A tyrosine set between two glycines marks one loop of the target, an aspartate/glutamate/uridylate kinase domain-containing protein from unclassified Candidatus Bathyarchaeota. The binder is a helical miniprotein of 91 residues. All structures and binding effects described here are computed, not measured.

Target sequence: MEAVVKVGGSLSRRPTALKRLCLRLSKLASNCEFVIVPGGGSFADNVRTCYRVFRLSELAAHKMAILAMSQYGLLIADITPRARPVYAIKECLEIYRKGFLPILIPHRLLELKDPFPPSWDVTSDSISVYIARLLKAKKLILVKDVDGIYDGYGRLLETVDLNWLKRNCSCLDNYFPEIAEGSRMRCYVVNGFKPQRVEEVLRGVETVCTEVLLS

Starting binder: MTVEEQIERLRQLANQFQQAIEAAERALSGEDASRHRERASEAAQQFNRELGELVKANGGDTEKLARKGLDPELLGRFSSLQKRFYSRQGD

Modelled complex:
């Protein structure tokens, strides 16, 4: 697949905005080759609550968080015209070629091979890098509820590198620099509440976003 | 609004951000946690927007703004709250 579009879980907190993004992505799929990777959505919020209340192990919480991504992915597939859930890497291109937008449901893939430590440092952002590498994607688009990555003075950064991410707090998880290092794909953080910007990144048109330099 | 009033508003937004994070962490249901995390996200976004506007309006002179109260303690506090918020997002 040419691109991975990771639909951030925070977008689920504004249902009308999520639906609007999904409609735009459905239309874009006829002219742009990409697969959707889901975040955790409100389902991941429940995992965090259970983790704290029941004092779950790190391993159980990690597995439940991956299942939360699968739940959010099925929600996205149902509300998105011409979207189809897929469960394996090789199914993504097959379903796209049949005229559908593939939504990758990750739990079966990660049950077979999970390269991640069972840690809260690992989120859907890091998992989406791994999936994009397996797909040999040229772009990874992290769709979030912010315009991009900000510096410590509230200024939107047009570019950041992995060393900056290691030294500074951002909307990306702590494991992201480790899994992303050396990747040959281009990576962007873009606001999903502005769907036109997601389209512009997919098409390679300049827009308000942050490019994350992976190497 | 004066620079000092804008800085005080940033402190209030940082307080709101912290309060929302704590409410999400104390929540006993996923629904309540989600609501409080949305409040936290809104406060953090507003803090970043108003901070960026303040810095831009003052020509990027962060040393001058620090002398007027936009100090390392306020900015460090917000950064620590962001780390706390995003490290548990798990989306």
């Amino acid at each position: 697949m040419e691109a991975v579009v990771k639909v951030g879980g925070s977008l689920s907190r504004r249902p009308t905005a999520l639906k609007r993004l999904c409609l735009r992505l459905s239309k874009l799929a006829s002219n742009c080759e990409f697969v959707i990777v889901p975040g955790g959505g409100s389902f991941a919020d429940n995992v965090r609550t259970c983790y704290r209340v029941f004092r779950l192990s790190e391993l159980a919480a990690h597995k439940m968080a991956i299942l939360a991504m699968s739940q959010y992915g099925l929600l996205i597939a149902d509300i998105t015209p011409r979207a189809r859930p897929v469960y394996a890497i090789k199914e993504c291109l097959e379903i796209y070629r049949k005229g559908f937008l593939p939504i990758l449901i990750p739990h079966r893939l990660l049950e077979l091979k999970d390269p991640f430590p069972p840690s809260w440092d690992v989120t859907s952002d890091s998992i989406s890098v791994y999936i994009a590498r397996l797909l040999k994607a040229k772009k990874l688009i992290l769709v979030k509820d912010v315009d991009g990555i900000y510096d410590g003075y509230g200024r939107l950064l047009e570019t950041v590198d992995l060393n900056w991410l290691k030294r500074n707090c951002s909307c990306l998880d702590n494991y992201f620099p480790e899994i992303a290092e050396g990747s040959r794909m281009r990576c962007y953080v873009v606001n999903g509440f502005k769907p036109q910007r997601v389209e512009e990144v997919l098409r390679g048109v300049e827009t308000v976003c942050t490019e994350v330099l992976l190497s | 609004m004066t620079v000092e009033e804008q800085i005080e508003r940033l402190r209030q937004l940082a307080n709101q951000f912290q309060q929302a994070i704590e409410a999400a962490e104390r929540a006993l249901s996923g629904e309540d946690a989600s609501r409080h995390r949305e409040r936290a996200s809104e406060a953090a976004q507003q803090f970043n927007r108003e901070l960026g506007e303040l810095v831009k309006a003052n020509g990027g002179d962060t040393e001058k703004l620090a002398r007027k109260g936009l100090d390392p303690e306020l900015l460090g506090r917000f950064s620590s709250l962001q780390k706390r918020f995003y490290s548990r997002q798990g989306d």

That tyrosine, the target's Y153, meets the binder's L51, V55, T62 and L75. Elsewhere, the binder lies against a target helix carrying D45, R48 and R52, and its terminal D91 reaches the target's K6 and glycine-rich loops.

## Mutant 1

S to Y at position 41 appears strongly detrimental to predicted binding. In the binder's second helix, S41 hydrogen-bonds to the target's D145. Tyrosine packs on that residue and bonds to its backbone, but the binder's Q45 loses its hold on the target's D145 and V146. The ring probably crowds its neighbor, and serine stays.

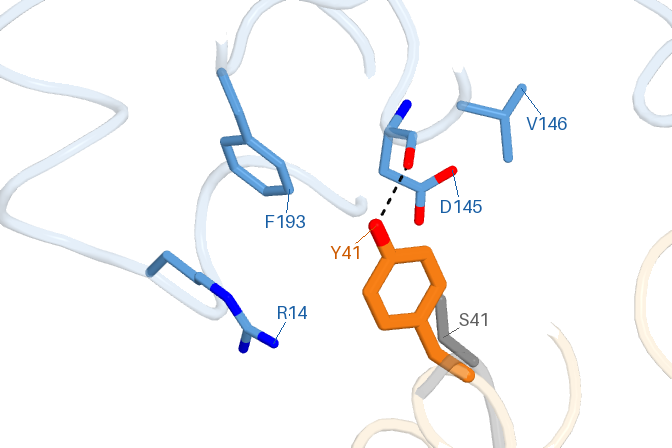
S to Y at position 41 near the target's D145 and V146, with the old side chain gray, the new one orange and target residues blue. These views use one predicted model apiece and draw its polar contacts as dashes; only those that persist from model to model count as bonds in the text.

## Mutant 2

With A to L at position 33 and E to D at position 38, predicted affinity improves on the starting design. In the second helix, alanine only grazes the target, whereas leucine packs on the target's D45 and R48. Aspartate keeps the packing on the target's R13 and adds a salt bridge to R14. Either swap could be responsible, and both carry forward.

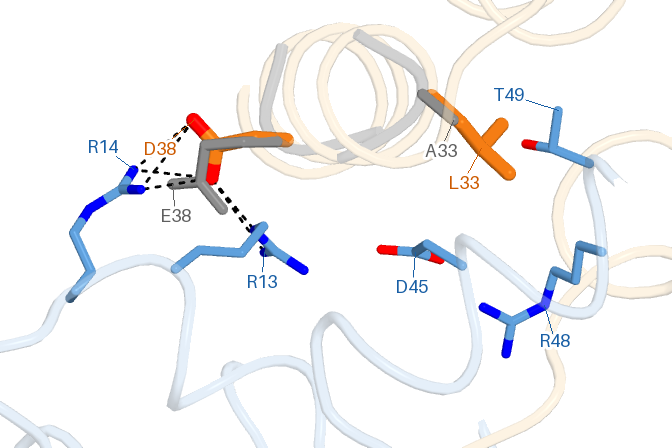
A to L at position 33 and E to D at position 38, with the target's R13, R14, D45 and R48.

## Mutant 3

Q to M at position 89 yields a binder predicted to grip more firmly than the best design so far. Both side chains, in the fourth helix, merely brush the target, so direct contact does not explain the gain. Elsewhere, the binder's Q45 adds a hydrogen bond to the target's D145, and E42 trades its salt bridge with the target's R14 for one with R13. The binder's D38 also releases R14. Methionine is kept.

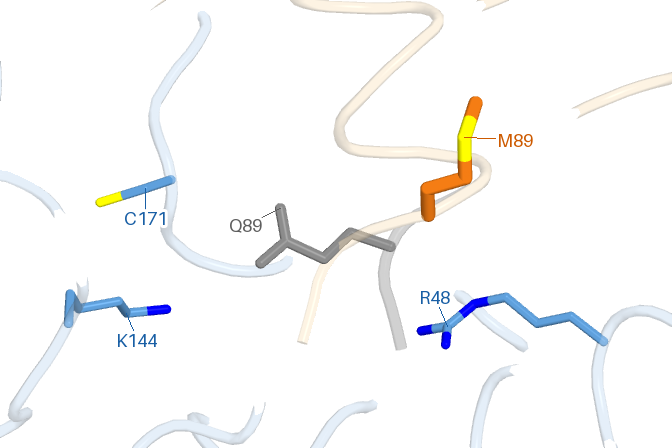
Q to M at position 89, with the target's R48, K144 and C171.

## Mutant 4

The mutant with G to L at position 30, E to D at position 42 and L to Y at position 75 is expected to lose much affinity. The binder's G30 makes a backbone hydrogen bond to the target's N46, which leucine replaces with packing, and the binder's S29 and S34 lose hydrogen bonds nearby. D42 bridges the target's R13 and R14, while Y75 still packs on Y153. Crowding at position 30 is a plausible cause, though unproven. None is kept.

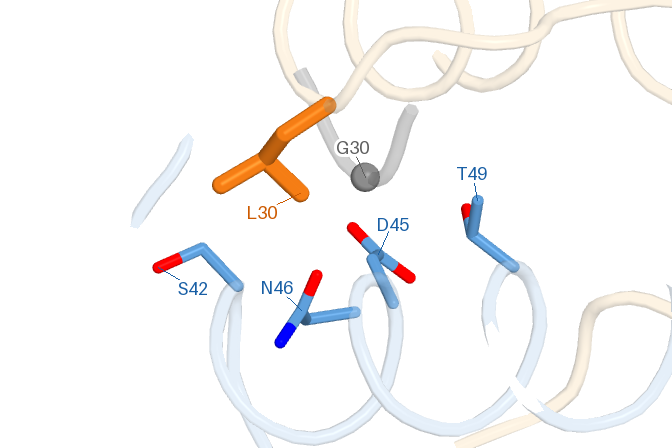
G to L at position 30, with the target's D45, N46 and T49.

## Mutant 5

By the model's reckoning, A to G at position 24 binds about as well as the best design so far. Either residue in this first-helix position only skims the target's R52, so the methyl group probably contributes little. Alanine stays.

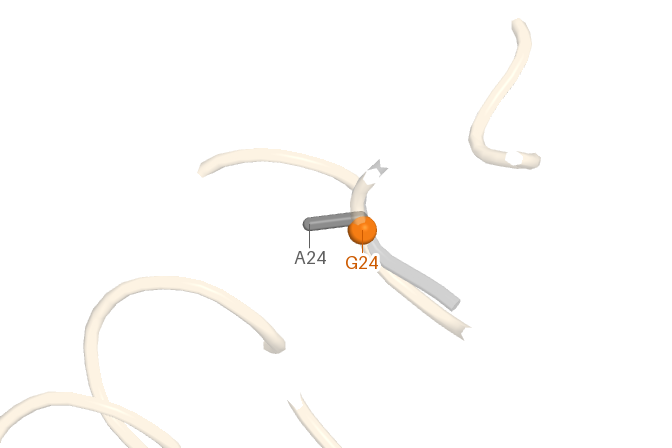
A to G at position 24, with no target residue close enough to draw.

## Mutant 6

E to P at position 63 appears inconsequential for predicted binding. Neither residue makes steady contact with the target from this spot in the third helix. Proline often disrupts helices, but may be tolerated here because it sits near the helix's start. The swap is set aside.

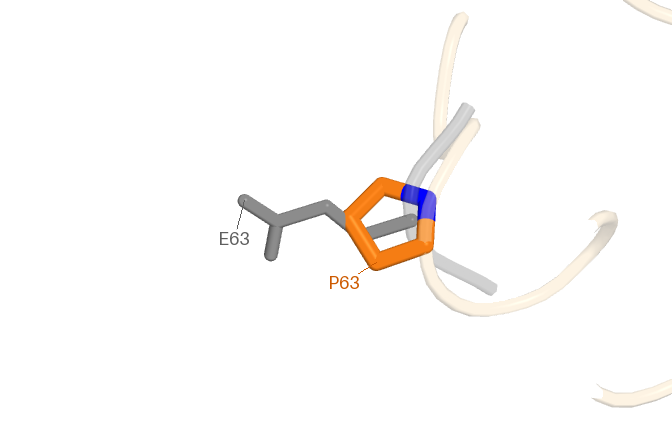
E to P at position 63, with no target residue within drawing range.

## Mutant 7

With A to Y at position 27, G to T at position 30 and L to W at position 51, predicted affinity declines steeply. Beforehand, the binder's A27 and G30 make backbone hydrogen bonds to the target's R52 and N46, and L51 packs on its Y153 and G154. The mutant cannot be placed reliably on the target, so its contacts are unknown. Added bulk may be to blame, and all three swaps are dropped.

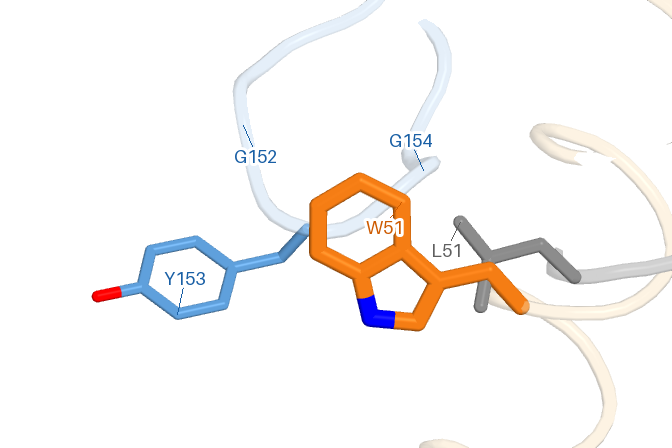
L to W at position 51, with the target's G152, Y153 and G154.

## Mutant 8

N to L at position 48 yields a binder predicted to grip just as firmly as the best design so far. Both side chains pack from the second helix onto the target's Y150, suggesting that size matters more than polarity here. Asparagine remains.

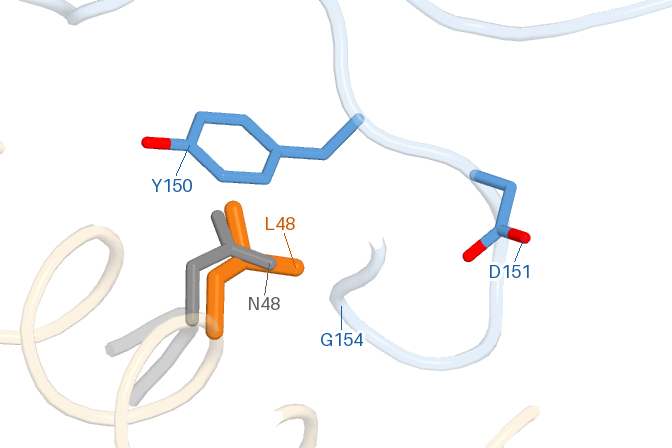
N to L at position 48, with the target's Y150, D151 and G154.

## Mutant 9

The mutant with D to N at position 91 is expected to keep the affinity of the best design so far. The terminal aspartate hydrogen-bonds with the target's K6, G9, G40, G41, S124 and K144. Asparagine settles instead against the target's C171, L172 and D173. The new contacts may offset the old, so the charge seems dispensable. Aspartate nevertheless stays.

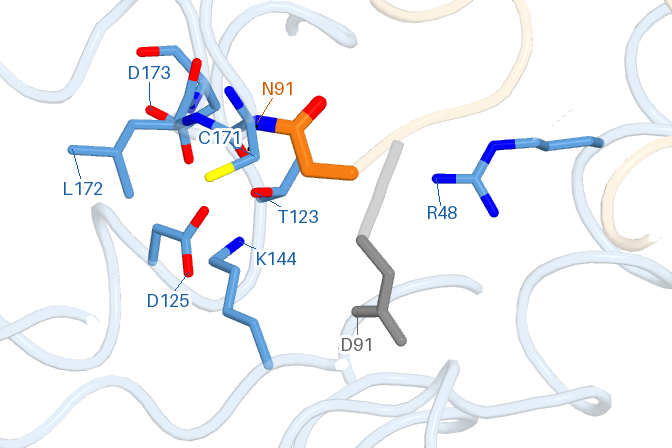
D to N at position 91, with the target's C171, L172 and D173.

## Mutant 10

By the model's reckoning, R to T at position 88 matches the best design so far. The binder's R88, in the fourth helix, makes a backbone hydrogen bond to the target's R48, which threonine scarcely reaches. That bond seems expendable, but the swap is not adopted.

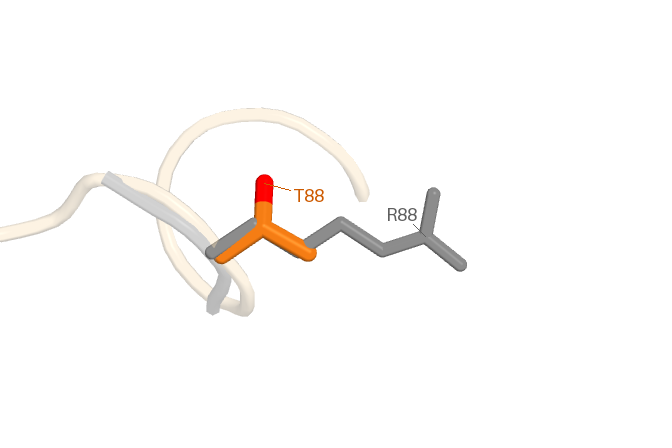
R to T at position 88, with no target residue near enough to show.

## Mutant 11

Together, S to Y at position 29, G to T at position 52 and D to Q at position 91 appear highly detrimental to predicted binding. Tyrosine loses the loop's backbone hydrogen bond to the target's T49, while threonine gains a bond to the backbone of the target's G154. Glutamine gives up the terminal hydrogen bonds without finding replacements as asparagine did. That may contribute, but the swaps cannot be separated, and none is retained.

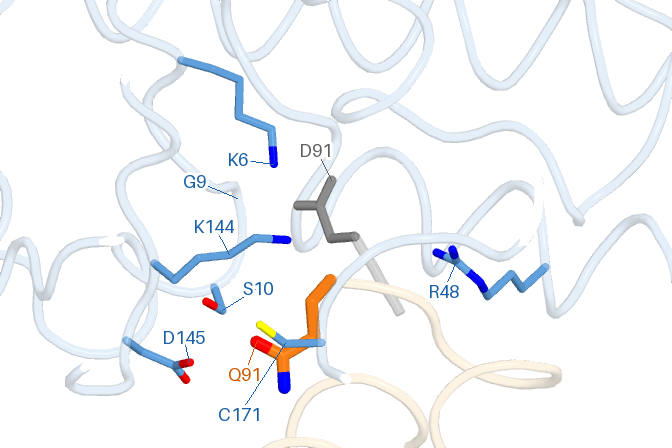
D to Q at position 91, with the target's K6, G9, S10 and K144.

## Mutant 12

With L to F at position 33, F to Y at position 47 and K to Y at position 68, predicted affinity rises above the best design so far. Like leucine, phenylalanine packs on the target's D45 and R48, and its flat ring may suit the arginine better. Positions 47 and 68 have no steady target contact before or after, but could affect the binder's fold. The credit is unresolved, and all three carry forward.

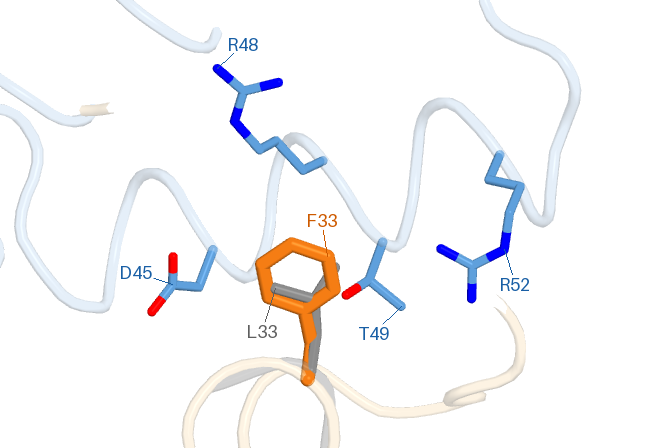
L to F at position 33, with the target's D45, R48, T49 and R52.

## Mutant 13

E to D at position 25 with S to L at position 34 yields a binder predicted to grip far less firmly. The first-helix residue 25 keeps its backbone hydrogen bond to the target's R52. Leucine, however, replaces serine's hydrogen bond to the target's D45 with packing, possibly leaving that carboxylate short of a polar partner. Both swaps are discarded.

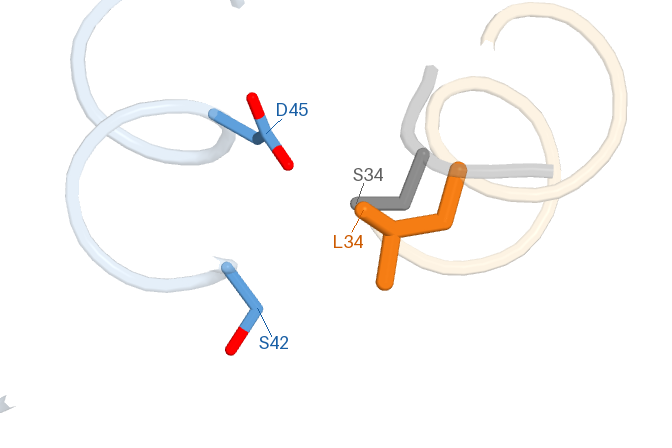
S to L at position 34, with the target's S42 and D45.

## Mutant 14

The mutant with E to R at position 25, Q to N at position 45 and G to A at position 52 is expected to lose affinity sharply. The binder's Q45 hydrogen-bonds to the target's D145 and packs on V146, contacts the shorter asparagine cannot sustain. R25 keeps the backbone bond to the target's R52 but brings like charge near it. A52 packs on the target's G154, which the binder's L51 lets go. Any swap could contribute, and none survives.

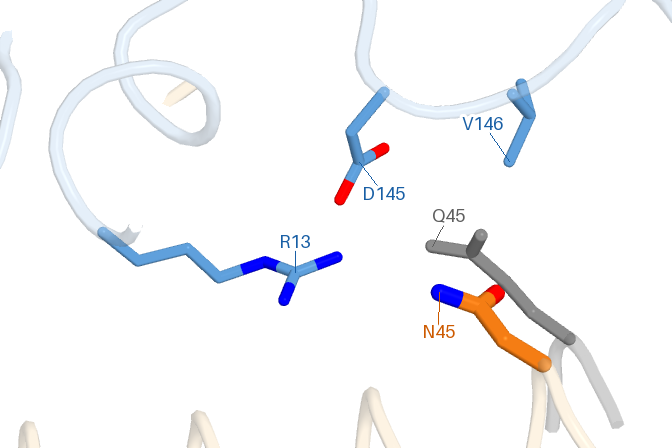
Q to N at position 45, with the target's R13, D145 and V146.

## Mutant 15

By the model's reckoning, E to Y at position 42 with Q to E at position 45 equals the best design so far. Position 42 hardly engages the target either way. Glutamate at 45 loses the bonds to the target's D145 and approaches the like-charged D147, but still packs on V146 and hydrogen-bonds to Y150. These effects may cancel. Neither swap is kept.

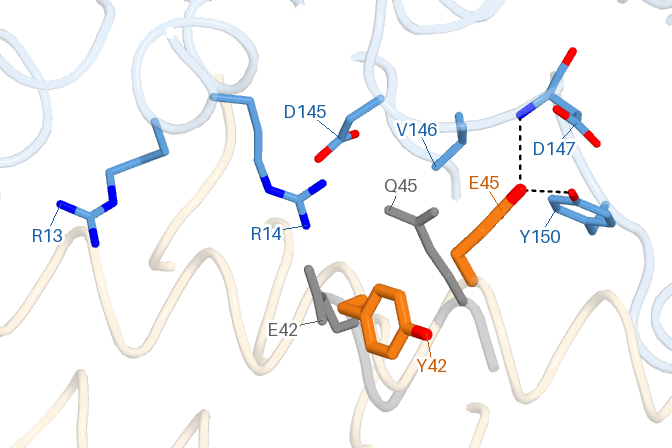
E to Y at position 42 and Q to E at position 45, with the target's R14, D145, V146, D147 and Y150.

## Mutant 16

A to G at position 27 with L to F at position 51 appears severely detrimental to predicted binding. Glycine preserves the backbone bond to the target's R52. Phenylalanine packs on the target's Y153 but loses G154, and the binder's V55 and T62 leave Y153. The ring may disrupt this cluster, although glycine could also loosen its own loop. Both are dropped.

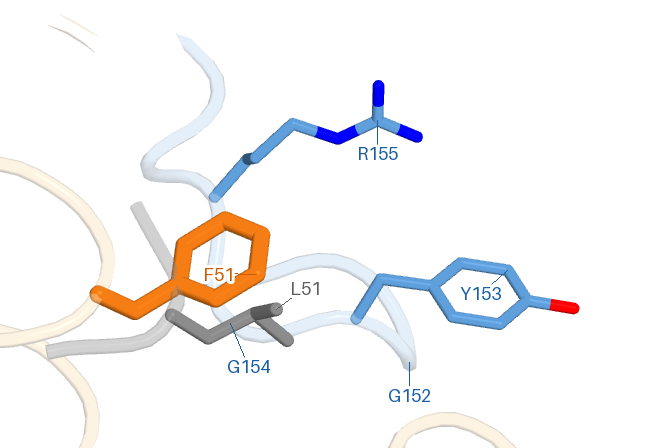
L to F at position 51, with the target's Y153 and G154.

## Mutant 17

With E to S at position 25 and F to H at position 33, predicted affinity falls below the best design so far. Serine retains the backbone bond to the target's R52, and histidine still packs on its D45 and R48. These contacts do not explain the decline, though a more polar ring or the lost negative charge might. Neither swap is adopted.

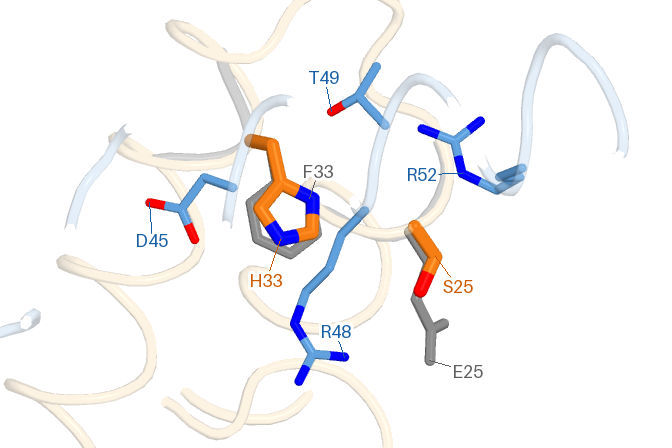
E to S at position 25 and F to H at position 33, with the target's D45, R48 and R52.

## The resulting design

Mutant 12 is the overall best, with a confidently modelled interface and far stronger predicted binding than the start. It carries F33, D38, Y47, Y68 and M89.

Final binder: MTVEEQIERLRQLANQFQQAIEAAERALSGEDFSRHRDRASEAAQQYNRELGELVKANGGDTEKLARYGLDPELLGRFSSLQKRFYSRMGD

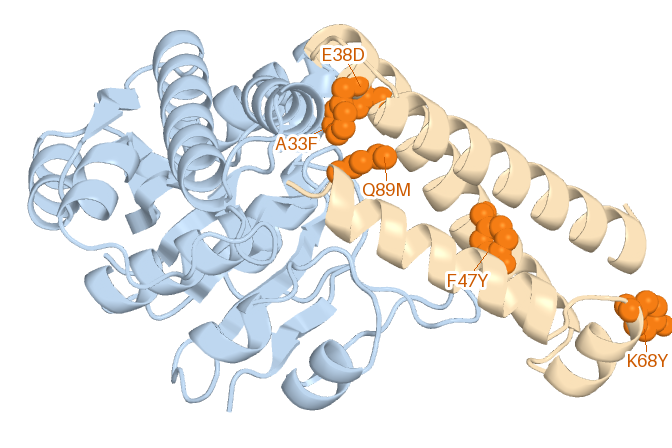
The final complex, with the target pale blue, the binder pale orange and side chains that differ from the start as orange spheres.

## What this target wants

Along the target's D45 helix, the predictions favor a large hydrophobic side chain at binder position 33, a small hydrogen-bonding serine at 34, and compact A27 and G30 making backbone bonds. Beside the target's D145 and V146, they favor serine at 41 and a polar side chain of glutamine's length at 45. Around the target's Y153, they favor keeping L51, V55, T62 and L75 together, with a medium-sized residue at 48 against Y150. The binder's Y86 covers the target's C169 to C171, and its tail accepts aspartate or asparagine at 91. Methionine is preferred to glutamine at 89, for reasons that remain unclear.

The clearest thing to avoid is tyrosine at 41. Larger residues at 30 and 52, aromatic rings at 51 and replacements for E25 also accompany predicted losses, although each occurs only alongside other swaps.